# Mutating a nanobody against an oyster lithostathine-like protein

Target, lithostathine-1-beta-like from Saccostrea cucullata: MQTKLLFSIGIVFGLSTLTNSKKVCEAGWVPYGDYCYYFSKAIRTFNDAVPSCYGVSAVLVEPNTIAEERWMLLQSVVRGIKNIWIGVTDLLENHTFVYISNGNNVQEAYNNWDKGQPDPGNTEHCVALADEYKGWHDYSCGQKFHFVCKKPKN

Starting nanobody: QVQLQESGGGLVQAGGSLRLSCAASGSISGIVKFDWDRQAPGKQRELVATIFGSGRTIYADSVKGRFTISRDNAKNTVYLQMNSLKPEDTAVYYCNAREFKRGGKIVRYWGQGTQVTVSS

Predicted complex (target, then binder):
Amino acid sequence: MQTKLLFSIGIVFGLSTLTNSKKVCEAGWVPYGDYCYYFSKAIRTFNDAVPSCYGVSAVLVEPNTIAEERWMLLQSVVRGIKNIWIGVTDLLENHTFVYISNGNNVQEAYNNWDKGQPDPGNTEHCVALADEYKGWHDYSCGQKFHFVCKKPKN
Amino acid sequence: QVQLQESGGGLVQAGGSLRLSCAASGSISGIVKFDWDRQAPGKQRELVATIFGSGRTIYADSVKGRFTISRDNAKNTVYLQMNSLKPEDTAVYYCNAREFKRGGKIVRYWGQGTQVTVSS
């Protein structure tokens, strides 16, 4: 019975805490790396998605690596989600796409623009990760897509 | 619509401290970033500090280590703690906020400004 009561073996691998306190995500959030992700049930405009994530102590996701982004796409596809808003827009800096969490130009950081993107037109100011293209496209910010909120594990 | 009102300015001796407040009249949940700017006589307005909706902060080089921007969402208020003040910090200080609006637009709201005067 004692070895079968190793109910928390996988739980205690993480940091040096001893209280089944491996960093986990709350119910409804999906762990990946050091972060928790919420894949929205609702679709919203970009401008509504951003504060929705703030409301749960998270941010609209800004993918940092191709591995994270591919994982997010897989999670989206299994949920029937084709497009997800990500935290990239040129609304803050005219004609320059930046991450909304820190204002950094995406051209100087990780990005995964699909071929020919962003569209050189002046009507698509918000960015979604699209399964069809396996990458970033700019869209009208008034489109309603699912969104992903990201926050650190506790 | 959000309206912004600054307070906390005044006259202070060099080396002193002041805390500016920027009170918002409505919910700040949709605000993407708050900035403190300043404008000295005869000069252009310059960015002093930024706090994003994420909580990330950015400072102008001239104030790093001396000024701290913060926000209290429960009070709908943004603060600028200004320490080790110099005569060069003398200016009108403005808060401003950016909010996403329907139709993919962004709107900027300005406060009326508060005078800070640092005497030598």
């Amino acid at each position: 019975m004692q070895t079968k009561l190793l109910f928390s073996i996988g739980i205690v691998f993480g940091l040096s805490t001893l209280t089944n306190s491996k960093k986990v995500c709350e119910a409804g959030w999906v762990p990946y790396g050091d972060y928790c992700y919420y894949f929205s049930k609702a679709i919203r405009t970009f401008n509504d998605a951003v504060p929705s994530c703030y409301g749960v102590s998270a941010v609209l996701v800004e993918p940092n690596t191709i591995a994270e982004e591919r994982w997010m796409l897989l999670q989206s596809v299994v949920r029937g989600i084709k497009n997800i808003w990500i935290g990239v827009t040129d609304l803050l800096e005219n004609h320059t796409f930046v991450y909304i969490s820190n204002g950094n130009n995406v051209q100087e950081a990780y990005n995964n623009w699909d071929k020919g993107q962003p569209d050189p037109g002046n009507t698509e100011h918000c960015v979604a990760l699209a399964d069809e293209y396996k990458g970033w496209h700019d869209y009208s910010c008034g489109q309603k897509f699912h969104f992903v909120c990201k926050k650190p594990k506790n | 619509q959000v309206q912004l009102q600054e307070s906390g300015g005044g006259l202070v001796q060099a080396g002193g401290s002041l805390r500016l407040s920027c009170a918002a009249s409505g919910s700040i949940s949709g605000i993407v970033k708050f900035d403190w700017d300043r404008q000295a006589p005869g000069k252009q307005r310059e960015l002093v500090a930024t706090i994003f909706g994420s909580g990330r902060t950015i400072y102008a080089d001239s104030v790093k280590g001396r000024f701290t921007i913060s926000r209290d969402n429960a009070k709908n208020t943004v603060y600028l703690q200004m320490n080790s003040l110099k005569p060069e910090d003398t200016a009108v200080y403005y808060c401003n906020a950016r909010e996403f609006k329907r139709g993919g637009k962004i709107v900027r709201y300005w406060g009326q400004g508060t005078q800070v005067t640092v005497s030598s």

The target site combined a helical stretch, Phe46 to Tyr54, with loops carrying Leu91, Leu92 and Ile100 to Asn104. The nanobody's CDR3 set Phe100 against target Phe46, Asn47, Val50 and Leu91, while its CDR2 lay along target Ser101 to Gly103. All structures and outcomes here were computed, with no experimental confirmation.

Mutations refer to the nanobody, numbered sequentially, and "the parent" means the best design at that point.

## Ile58Gln and Lys101Asn

This variant was predicted to perform worse than the parent. It docked differently: binder residue 101 lost its backbone hydrogen bond to target Asn47, and residue 58 its faint contact with target Asn102.

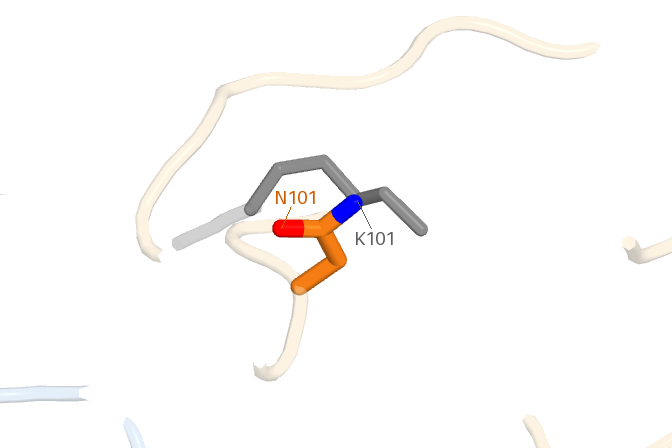
Lys101Asn, with the old binder overlaid on the new pose, old side chain gray and new orange, and no target residue (otherwise blue) near enough to draw. In every panel, a dashed line is a polar contact in that particular model; the discussion ignores those that don't recur across predictions.

## Ser29Ala and Arg56Lys

The predicted effect on binding was favorable, and both mutations were kept. Binder Lys56 packed against target Asn102, which arginine had only grazed, perhaps because the slimmer side chain fitted better. Binder Ala29 remained peripheral, and Val32 lost its packing on target Leu92.

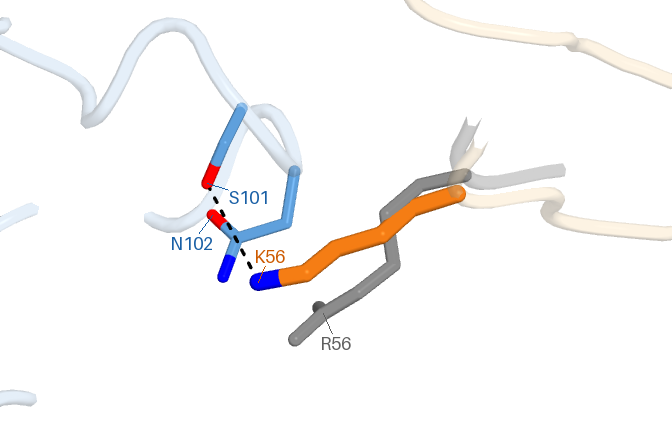
Arg56Lys beside target Ser101 and Asn102.

## Gly53Val and Phe100Tyr

With these in place, the binder fell far short of the parent in the prediction. No reliable pose emerged. Binder Phe100 had occupied a largely hydrophobic patch, now including target Ile100, where a hydroxyl could be costly to bury. Valine might also have strained CDR2.

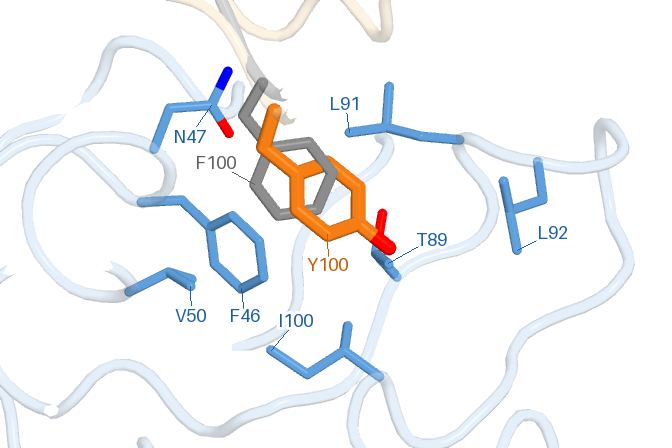
Phe100Tyr among target Phe46, Val50, Leu91 and Ile100.

## Lys33Ile and Lys101Asp

Predicted engagement faded sharply, leaving no trustworthy pose. Binder Lys33 had only brushed target Glu93, though removing positive charge near that acid may have mattered. Binder Lys101 had bonded to target Asn47 through its backbone.

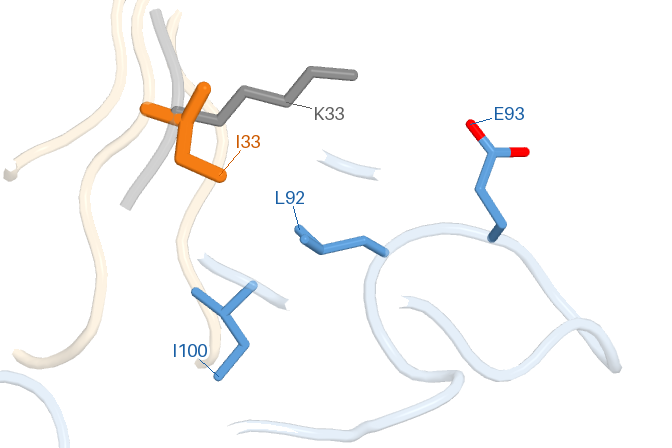
Lys33Ile, overlaid on the earlier pose, near target Leu92, Glu93 and Ile100.

## Lys101Asp and Arg102Leu

We'd expect binding on par with the parent's, so the parent stayed. Binder Asp101 kept the backbone bond to target Asn47 despite the charge reversal, and Leu102 only skimmed target Asp48. This tolerance made Lys33Ile the likelier problem in the previous variant.

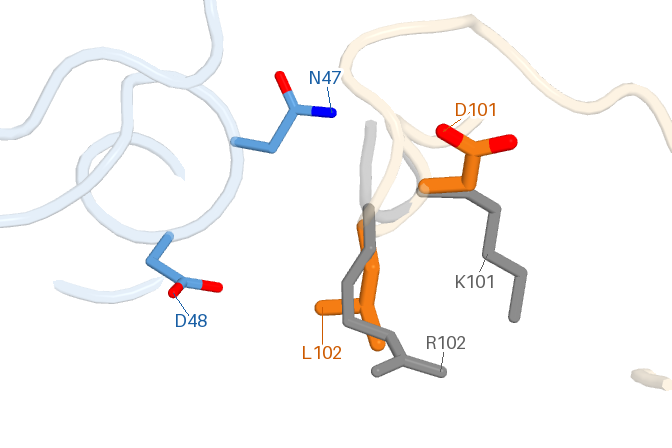
Lys101Asp and Arg102Leu near target Asn47 and Asp48.

## Ile58Pro and Phe100Asn

This variant performed far worse than the parent in the prediction, and could not be placed with confidence. Small, polar asparagine would poorly replace a ring against target Phe46, Val50 and Leu91, and proline could have distorted the binder's strand.

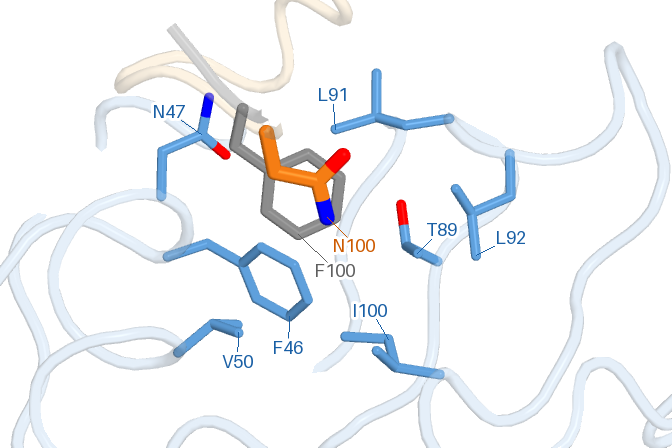
Phe100Asn, overlaid on the earlier pose, among target Phe46, Val50 and Leu91.

## Ala29Met and Ser54Phe

The computed effect was strongly unfavorable. Binder Phe54 reached target Tyr54, Ser57, Ala58 and Val59, but gave up serine's packing and hydrogen bond at the backbone of target Ser101. Since binder Met29 still only grazed target Tyr54, that lost bond was the more plausible cause.

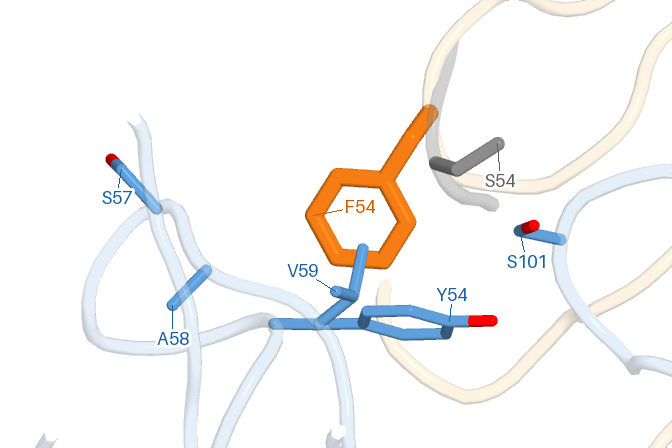
Ser54Phe near target Tyr54, Val59 and Ser101.

## Gly53Gln and Lys101Ser

With this pair, the binder was predicted to underperform the parent by a wide margin. The pose shifted, and binder Gln53 packed on target Asn102 and Gly103, while Phe52 lost its hold on that loop. Binder Ser101 no longer bonded to target Asn47, although Gly104 did.

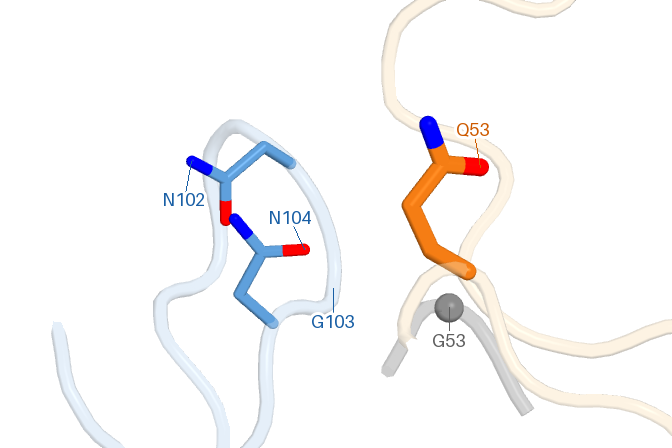
Gly53Gln, with the old binder overlaid on the new pose, beside target Asn102, Gly103 and Asn104.

## Phe100Ile and Gly104Leu

Engagement likely faded greatly, and the pose was uncertain. Isoleucine preserved hydrophobicity at binder position 100 but lacked the broad, flat ring, so shape may have mattered too. Leucine also replaced a flexible glycine that had lain lightly against target Asn47 and Leu91.

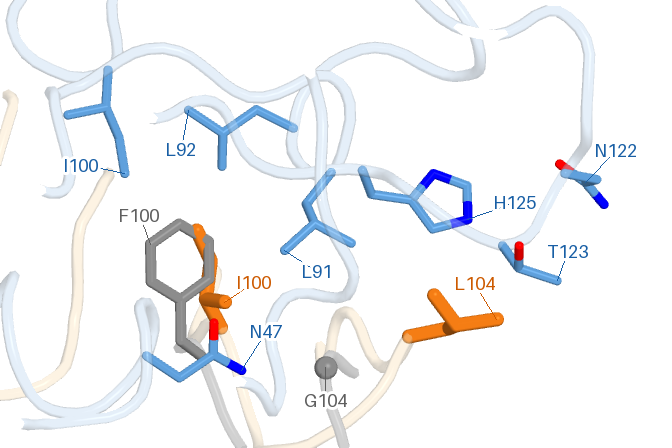
Phe100Ile and Gly104Leu near target Asn47, Leu91, Leu92 and Ile100.

## Ser54Tyr and Phe100Tyr

We'd expect much weaker binding than the parent's. No dependable pose was found. Two contact points changed together: a bulky ring replaced the serine bonded to target Ser101, and a hydroxyl again entered the hydrophobic patch.

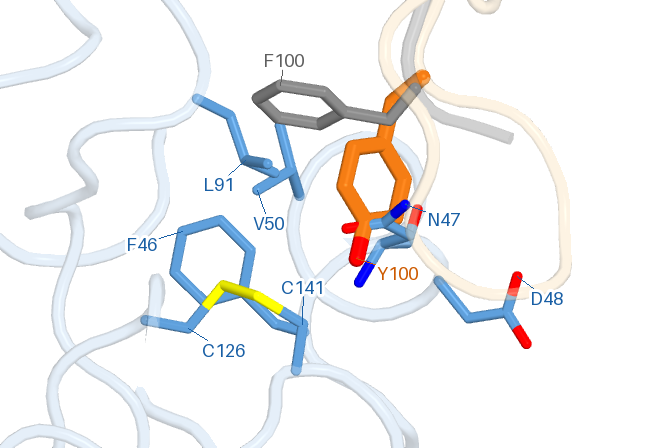
Phe100Tyr, overlaid on the earlier pose, near target Phe46, Val50 and Leu91.

## Ile31Leu and Ser54Arg

This variant was modelled as performing far worse than the parent, without a credible pose. Binder Ile31 had hardly met target Tyr54, so suspicion fell on arginine, probably too long to reproduce serine's close bond to target Ser101.

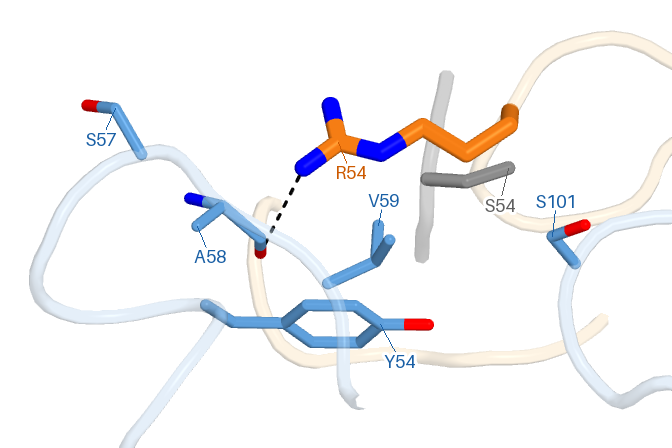
Ser54Arg near target Tyr54, Val59 and Ser101.

## Phe52Trp and Ile106Leu

The predicted effect was favorable, and this became the parent. Binder Trp52 kept target Ser101 to Gly103 and also reached Leu92, plausibly because its larger ring could span both loops. Binder Leu106 still packed on target Leu91 and Leu92.

Binder Ser54 added a backbone-to-backbone bond with target Ser101, Lys56 bonded to target Asn104, and Val32 regained target Leu92. The gain came despite binder Arg98 and Lys101 losing their hydrogen bonds, and Phe100 leaving target Leu91.

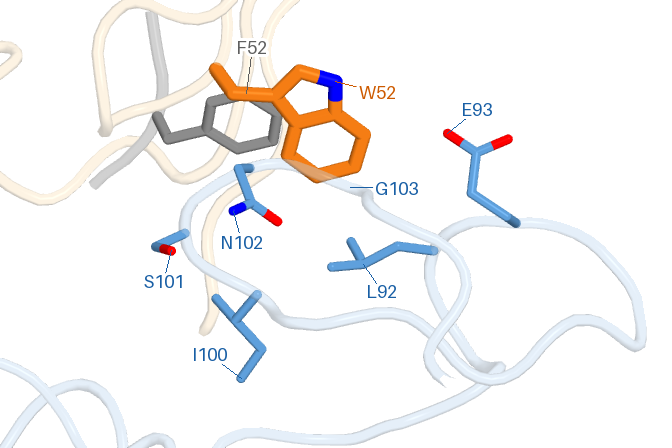
Phe52Trp against target Leu92 and Ile100 to Gly103.

## Ala29Pro and Gly53Tyr

With these in place, the binder matched the parent in the prediction, and neither was kept. Binder Tyr53 packed on target Tyr54 and Val59, and Pro29 also packed on that tyrosine. The added contacts did not explain the lack of gain.

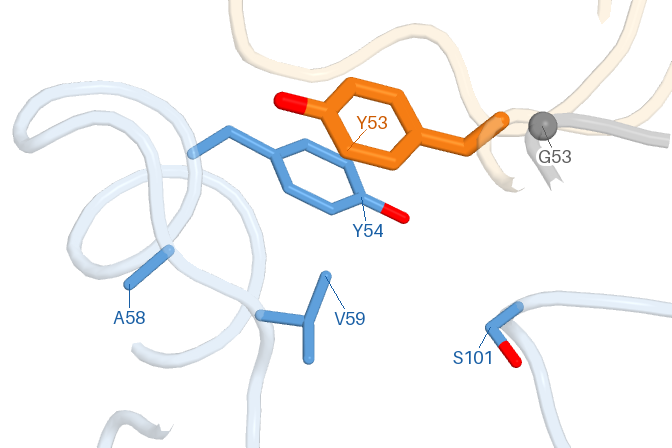
Gly53Tyr near target Tyr54, Ala58 and Val59.

## Gly53Tyr and Lys105Gly

Engagement likely intensified, and both mutations were carried forward. Binder Tyr53 again covered target Tyr54 and Val59, a surface that glycine could not reach. Binder residue 105 only grazed target Asn47 before and after. Given the previous tie, either Pro29 had offset a benefit from tyrosine, or Gly105 helped, perhaps by easing the CDR3 turn.

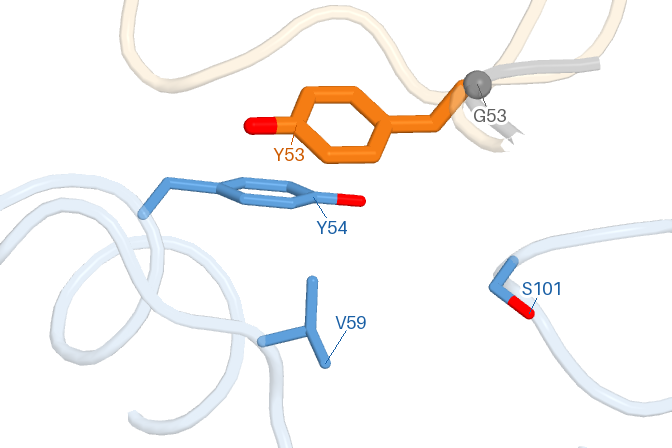
Gly53Tyr beside target Tyr54, Val59 and Ser101.

## Tyr53Phe and Gly103Asp

We'd expect weaker binding than the parent's. Binder Phe53 retained tyrosine's packing partners. Binder Asp103 kept the backbone bond to target Asp48 but brought a negative charge close to it, making repulsion the likelier explanation.

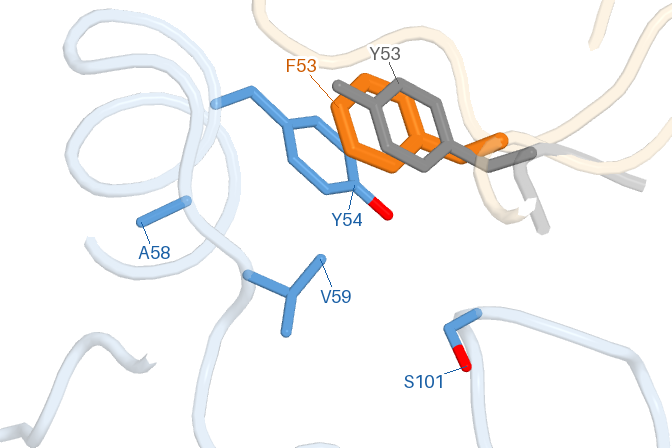
Tyr53Phe near target Tyr54, Ala58 and Val59.

## Lys56Arg and Gly104Leu

This variant was predicted to perform on par with the parent, which stayed. Binder Arg56 kept the bond to target Asn104 and added one to the backbone of Asn102, while Leu104 lost glycine's backbone bond to target Asn47. These changes may have cancelled. Leucine's tolerance here also cast suspicion on Phe100Ile in the earlier pairing.

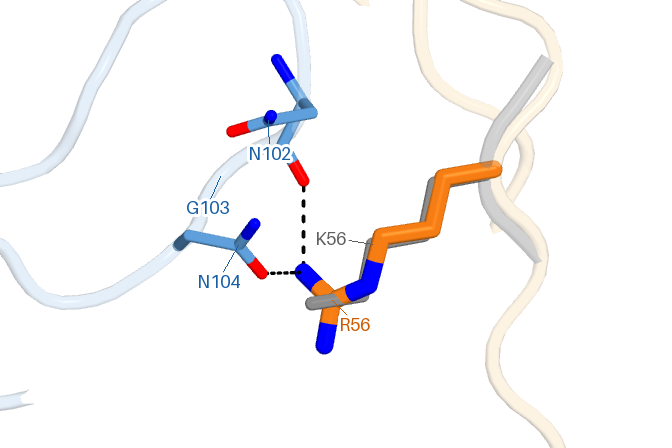
Lys56Arg beside target Asn102, Gly103 and Asn104.

## Tyr53Arg and Arg102Thr

The computed effect was neutral, and the parent was retained. Binder Arg53 still packed on target Tyr54 but lost Val59. Binder Thr102 gave up arginine's packing on target Pro51 and its hydrogen bond to Ser52. Those contacts were apparently dispensable in this combination.

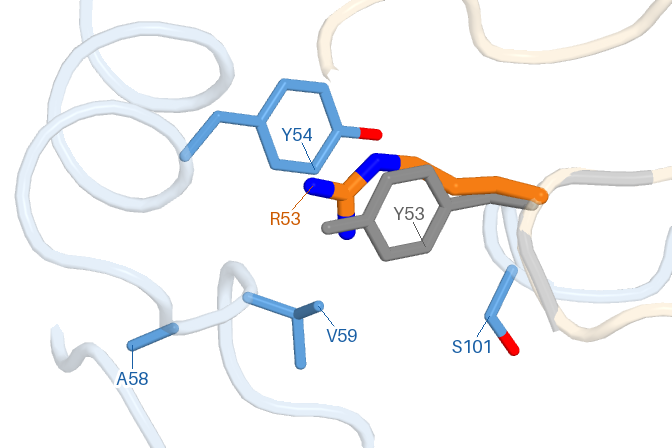
Tyr53Arg near target Tyr54, Ala58 and Val59.

## Arg102Asn and Gly105His

With this pair, the binder was predicted to fall far below the parent. Binder Asn102 lost target Pro51 and Ser52. Binder His105 gained a backbone bond to target Asn47, but Gly103 lost its bond to target Asp48, and Val32 and Phe100 left target Leu92. Because threonine had been tolerated at 102, histidine may have been what rearranged CDR3.

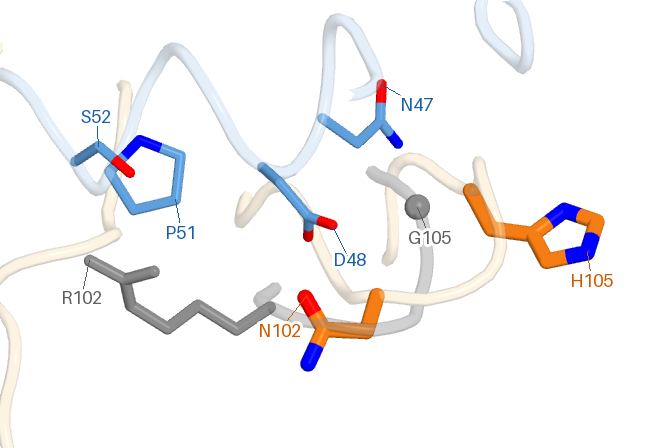
Arg102Asn and Gly105His near target Asn47, Asp48, Pro51 and Ser52.

## What this target wants

The best design carried Ser29Ala, Phe52Trp, Gly53Tyr, Arg56Lys, Lys105Gly and Ile106Leu, and was predicted to bind far better than the start, with a confident interface.

Final sequence: QVQLQESGGGLVQAGGSLRLSCAASGSIAGIVKFDWDRQAPGKQRELVATIWYSGKTIYADSVKGRFTISRDNAKNTVYLQMNSLKPEDTAVYYCNAREFKRGGGLVRYWGQGTQVTVSS

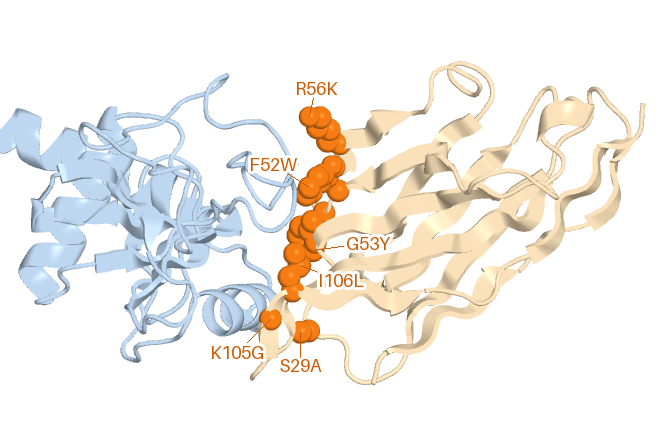
The final complex, target pale blue and binder pale orange, with mutated side chains as orange spheres.

Mutations always came in pairs, so individual preferences are inferences. The predictions favored phenylalanine at binder position 100, against target Phe46 and Val50, and serine at 54, bonded to the backbone of target Ser101. Every variant replacing either fared far worse.

They also favored a large aromatic at binder position 52, spanning target Leu92 and Ile100 to Gly103, with an aliphatic side chain at 106 on target Leu91 and Leu92. Tyrosine at binder position 53 suited target Tyr54 and Val59, though arginine was tolerated. Lysine or arginine at 56 could bond to target Asn104. In CDR3, glycines at 103 to 105 accompanied backbone bonds to target Asn47 and Asp48.

The predictions argued against bulk at binder position 54, polar or branched replacements at 100, and an acid at 103 beside target Asp48, and more tentatively against isoleucine at 33 or histidine at 105.